Student: What surface does this 93-residue minibinder cover on its target, the [ribosomal protein bS18]-alanine N-acetyltransferase from Pseudidiomarina?

Target: MTSTLSISPLDWTPAVSKVEASAAALPWSEMNLRSCFEADYQNFGIWSQDARELYAFILVHQPLADEWTIMNIAVAPQAQRQGYAEALVRHVLAKAARQPAKVFLEVRSSNNAARKLYQKVGFQEIGLRKNYYPTLSDTKEDAIVMLWHKPTEI

Starting binder: DEENPNDTEEERRERRQERLQKRMREVLRALIYLARMLADTPKDDEERREIIKRRIERYWRQFEELEEKIGVMPEHNMKLLLHAEYMLEEAYS

Backbone model:
Amino acid sequence: MTSTLSISPLDWTPAVSKVEASAAALPWSEMNLRSCFEADYQNFGIWSQDARELYAFILVHQPLADEWTIMNIAVAPQAQRQGYAEALVRHVLAKAARQPAKVFLEVRSSNNAARKLYQKVGFQEIGLRKNYYPTLSDTKEDAIVMLWHKPTEI
Amino acid sequence: DEENPNDTEEERRERRQERLQKRMREVLRALIYLARMLADTPKDDEERREIIKRRIERYWRQFEELEEKIGVMPEHNMKLLLHAEYMLEEAYS
């Protein structure tokens, strides 16, 4: 049995910070999260049925009609392992396909689960940026740069 | 800085950082637009390409000045920088 997910546009709410803090080892600050609710962003969320709890979000920067970047994705711990991250990504890619738009993202090289998810939905690894992300230690971690294109049909 | 006299020094510093980080995002977004413009300009239109390249250089200098003032760049700005760099690399290739 598959449940129908309800993905909706997301306006700024403190719940974004709460989800990020609960889901990430190195969470973005509230200021950084709020900065993704500026004019050229399109953000989406999944809420509980009564709309009182934010379960997951995706933040998308659209500086050009045809070049988008997934900035951040988070799923609250109590909502994890239910396919919400994949659903949010696929929602964005469906919109990108209609534009059309290319979609970029960066992911920590150590985040194998996210890299596999992105590959599953059609992202390709196109580059690496050494020493891009801070870690909990005083070291840095590489970023894998990934790109999605609308599949070509003949 | 002058909008709230009750602010602490830390609060004023935070607002200055926010303004600088916002300006940097504006500059990086401009670089993304200019990189697209350069990529879309025919390679044999050397005069137009040089005009765009000079604008890119001017914005890049502004980015470098902001980077020095901000110090530690937040991840949001780093992702914009990576996007701008990727597009510039393609446009100059």

Tutor: Its first and third helices lie across strands, loops and a helical stretch, where aromatic and aliphatic side chains mix with charged ones. All structures and outcomes here come from computation, not experiment.

Student: The first step changes the binder's Y to Q at position 33, L to I at 82, M to W at 87 and E to L at 89. What happens?

Tutor: It underperforms the start in silico. Position 33 loses its packing and backbone hydrogen bond at target P63, and position 89 its salt bridge to target R129. Either loss could matter.

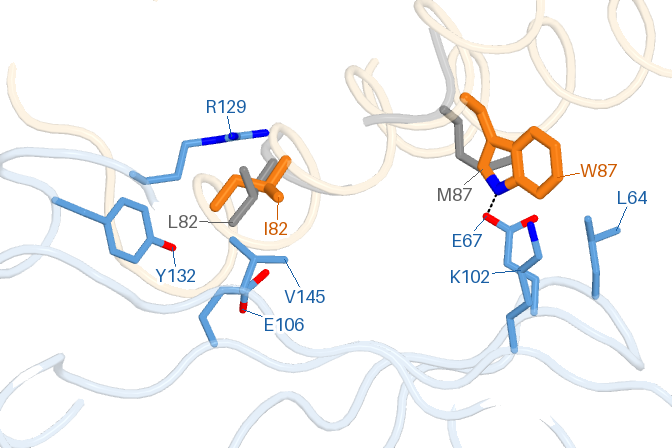
L to I at 82 and M to W at 87 near target E67 and Y132, with old side chains gray, new ones orange and target residues blue. Throughout, dashed lines are the polar contacts of just the one model drawn; the discussion ignores those that don't recur across predictions.

Student: And I to E at position 32, P to Q at 74, E to D at 75 and M to A at 78?

Tutor: This underperforms badly in silico, with no reliable placement on the target. Lost nonpolar packing against target P63, L64 and Y132 may contribute.

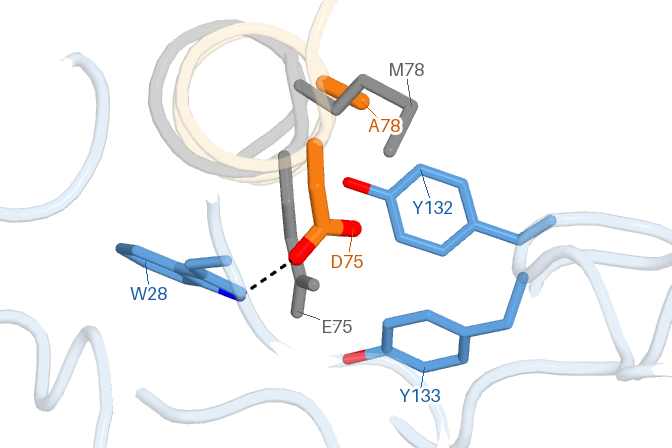
E to D at 75 and M to A at 78, with target W28, Y132 and Y133.

Student: What about Q to I at position 21 with L to A at 82?

Tutor: The pair outperforms the start in silico and carries forward as the best design so far. Position 21 only grazes the target. Binder A82 now meets target F104 and hydrogen-bonds through its backbone to target R129, so a smaller side chain may let the third helix settle closer.

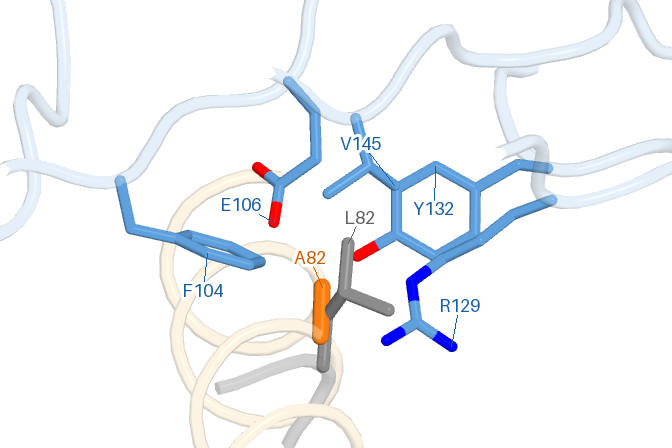
L to A at 82, with target F104, E106 and R129.

Student: Next, E to Y at position 75 and A to W at 82?

Tutor: In silico, it greatly underperforms the best design so far. Position 75 loses a salt bridge to target R108, and binder M78 a backbone hydrogen bond to target Y132. Tryptophan may wedge the helix outward.

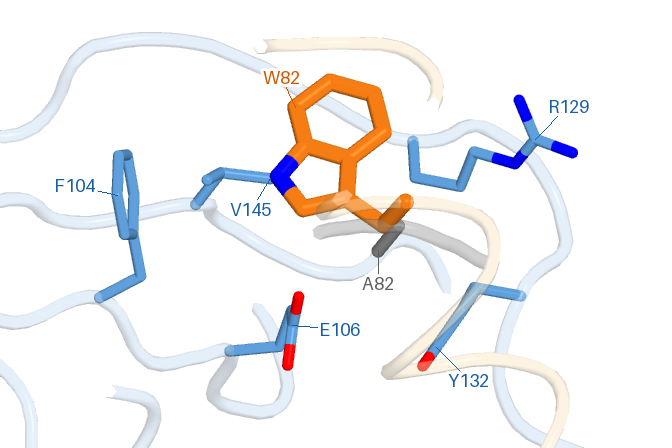
A to W at 82, with target E106, R129 and V145.

Student: E to N at position 18 and A to Q at 82?

Tutor: That underperforms in silico. Position 18 still touches target M31, but position 82 leaves target F104, again suggesting limited room.

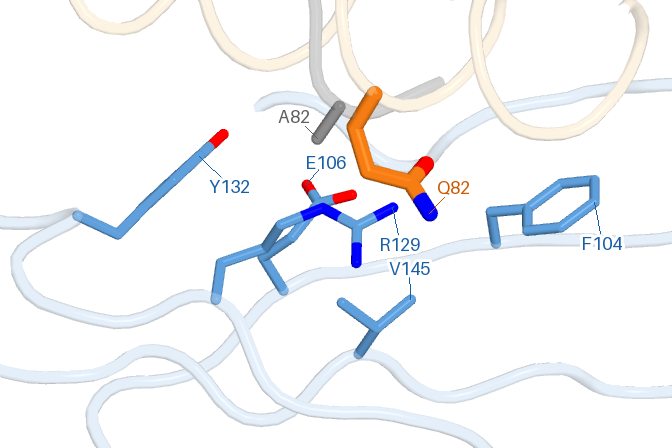
A to Q at 82, with target F104, E106 and V145.

Student: How about R to K at position 25, E to R at 75, H to N at 83 and E to Y at 85?

Tutor: It underperforms severely in silico, and no dependable complex emerges. The replaced glutamates pair with target R108 and R129, so lost charge matching is plausible, though no replacement is isolated.

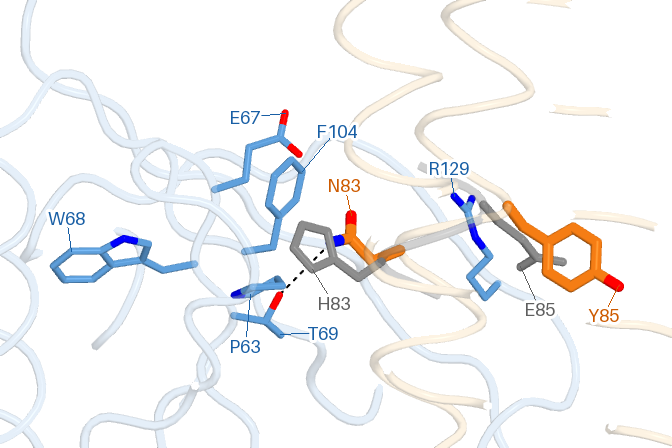
H to N at 83 and E to Y at 85, with target T69, F104 and R129.

Student: E to Q at position 75 and K to L at 79?

Tutor: This step underperforms in silico. Both side chains keep their packing but, being neutral, lose their respective salt bridges to target R108 and E106. Shape alone seems insufficient here.

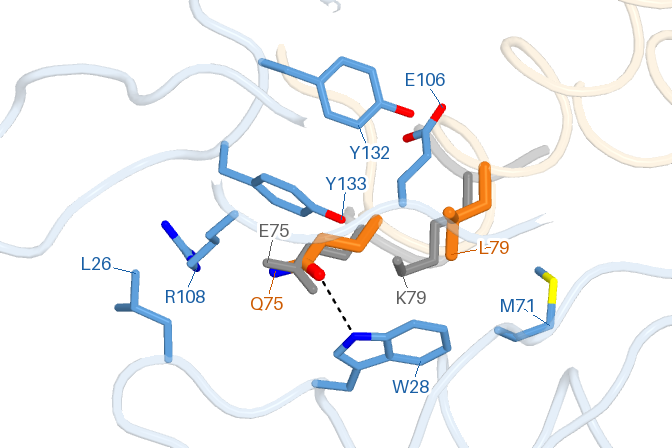
K to L at 79 and E to Q at 75, with target W28, E106 and R108.

Student: What follows from R to Y at position 25 and E to H at 75?

Tutor: The design underperforms by a wide margin in silico. Histidine keeps the hydrogen bond to target W28 but lacks the bridge to target R108, a possible cause. Position 25 also shifts its hydrogen bond from target N32 to D40.

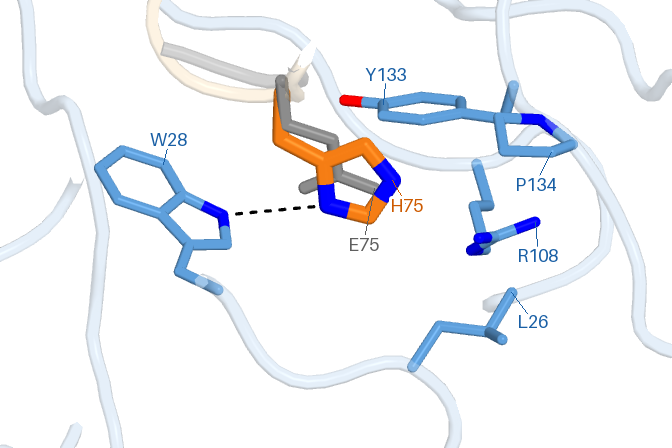
E to H at 75, with target W28 and R108.

Student: E to D at position 3 and D to G at 44?

Tutor: In silico it roughly matches the best design so far, which stays. Neither loop position touches the target steadily, before or after.

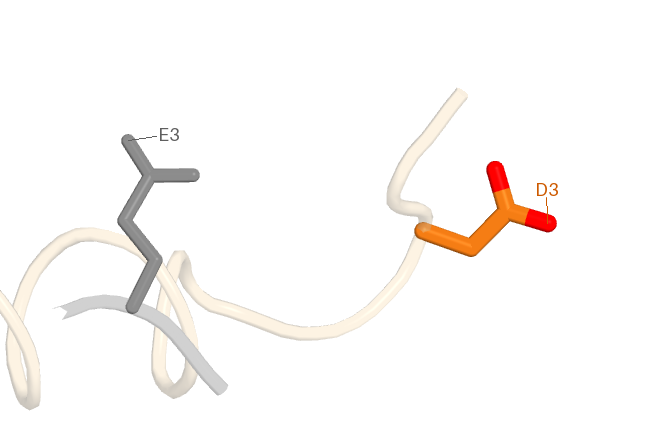
E to D at 3, with the old binder overlaid on the new pose and no target residue nearby.

Student: And E to Q at position 18, A to S at 39, H to Q at 76 and E to K at 90?

Tutor: It comes out about level in silico and is not kept. Binder Q76 still rests against target W28 and C36 and hydrogen-bonds to target S35, so glutamine appears an adequate substitute. Positions 39 and 90 make no lasting contact.

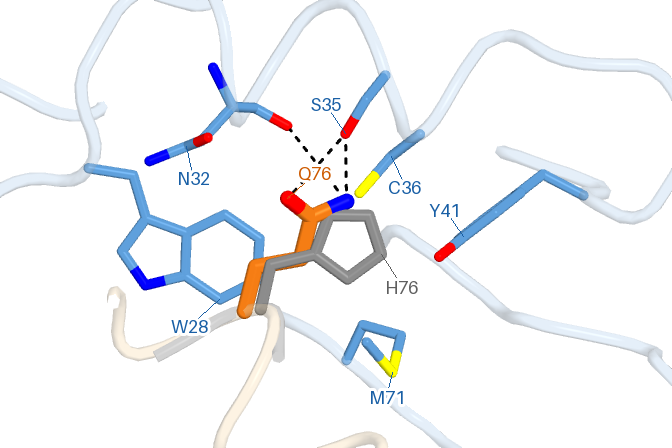
H to Q at 76, with target W28, S35 and C36.

Student: M to I at position 73 and A to L at 82?

Tutor: These underperform in silico. Position 73 has no steady contact, while binder H83 loses its packing against target E67 and F104. The restored leucine probably displaces its neighbor.

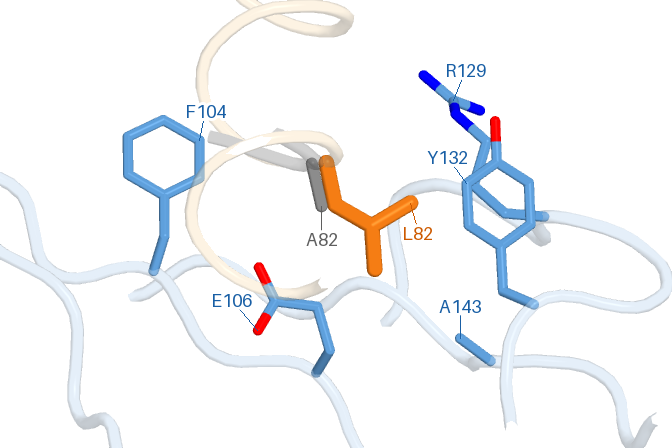
A to L at 82, with target F104, E106 and Y132.

Student: What of R to K at position 25, R to I at 36, K to L at 79 and Y to F at 86?

Tutor: The combination underperforms heavily in silico, leaving its placement uncertain. It removes the positive partners of target D66, E67 and E106, a likely cost.

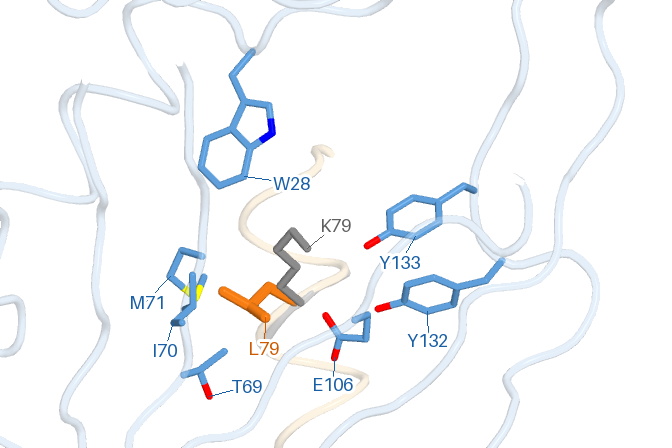
K to L at 79, overlaid on the earlier design's pose, with target W28, M71 and E106.

Student: I to A at position 32 and R to E at 36?

Tutor: This too underperforms greatly in silico, without a trustworthy pose. Alanine offers target P63 less surface, and glutamate would presumably repel target D66 and E67.

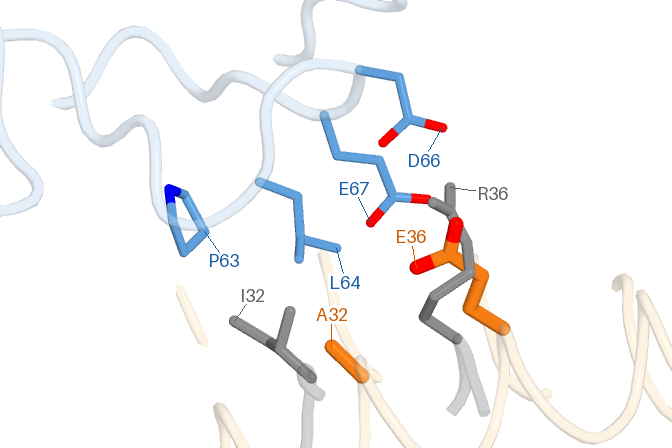
R to E at 36 and I to A at 32, with target P63, L64, D66 and E67.

Student: Then H to Y at position 76, K to R at 79, Y to R at 86 and E to A at 90?

Tutor: In silico, it underperforms sharply. Binder R79 keeps the bridge to target E106, but binder R86 leaves target I126 and sits near the like-charged target R129. Repulsion or crowding may outweigh the new contacts.

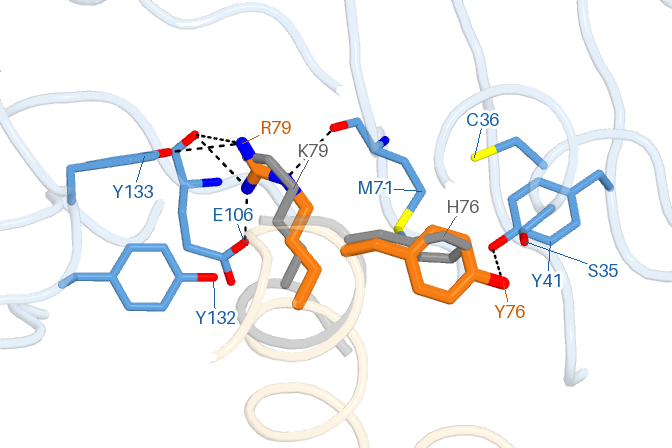
H to Y at 76 and K to R at 79, with target Y41, M71 and E106.

Student: R to V at position 29 and K to E at 79?

Tutor: The pair underperforms in silico. Valine only brushes target H61, and binder E79 loses target W28 while facing target E106, probably turning attraction into repulsion.

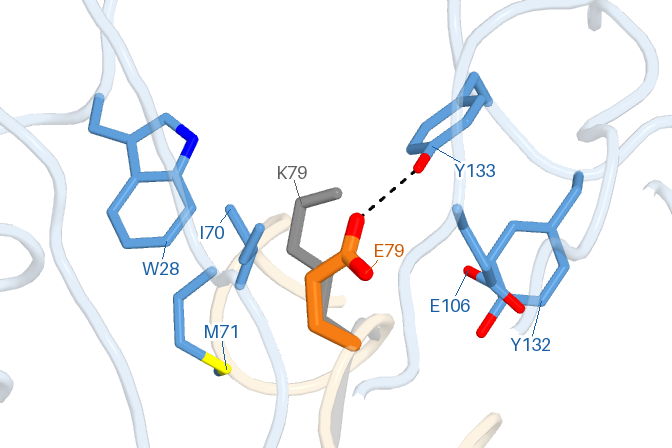
K to E at 79, with target W28 and E106.

Student: And I to L at position 32, D to N at 45, H to Q at 76 and E to R at 90?

Tutor: This outperforms the best design so far in silico, and all four replacements are kept. Binder L32 reaches target L64 as well as P63, and binder R90 gains a salt bridge to target E67, despite nearby target K102. Binder Q76 retains hydrogen bonds to target S35 and Y41, while position 45 makes no steady contact. The added packing and charge pairing may both help.

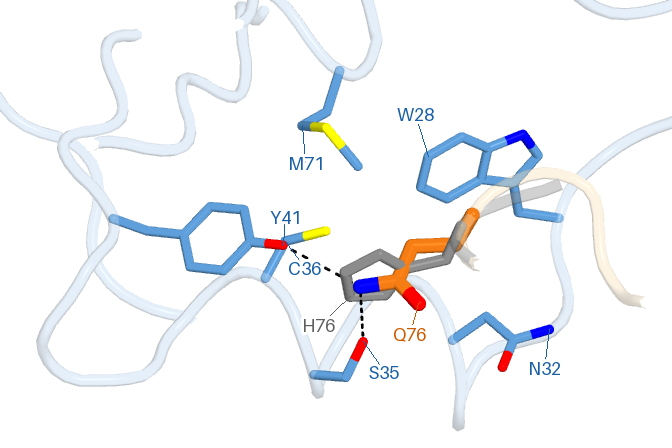
H to Q at 76, with target W28, S35, C36 and Y41.

Student: Which design is best overall?

Tutor: That one, which also carries I21 and A82 and far outperforms the start in silico, with a confidently predicted interface: DEENPNDTEEERRERRQERLIKRMREVLRALLYLARMLADTPKDNEERREIIKRRIERYWRQFEELEEKIGVMPEQNMKLLAHAEYMLERAYS

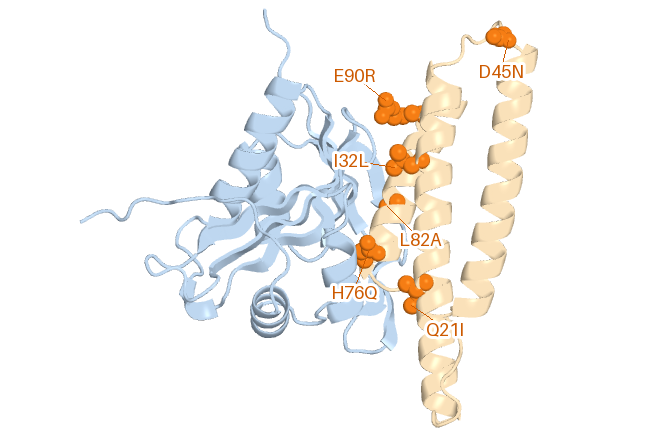
The final complex, with the target pale blue, the binder pale orange and side chains that differ from the start as orange spheres.

Student: So what does this target want from a binder?

Tutor: On the binder's third helix, the predictions favor glutamate at 75 for target W28 and R108, lysine at 79 beside target E106, glutamine or histidine at 76 for hydrogen bonding, and a small alanine at 82. The best model also sets rings at 83 and 86 against target F104, glutamate at 85 by target R129, and arginine at 90 by target E67.

On the first helix, they favor hydrophobic side chains at 32 and 33 over target P63 and L64, and arginine at 36 for target D66 and E67. Because replacements come in groups, each preference is an inference, but the predictions argue against bulk at 82 and against removing or reversing the charges at 36, 75 and 79.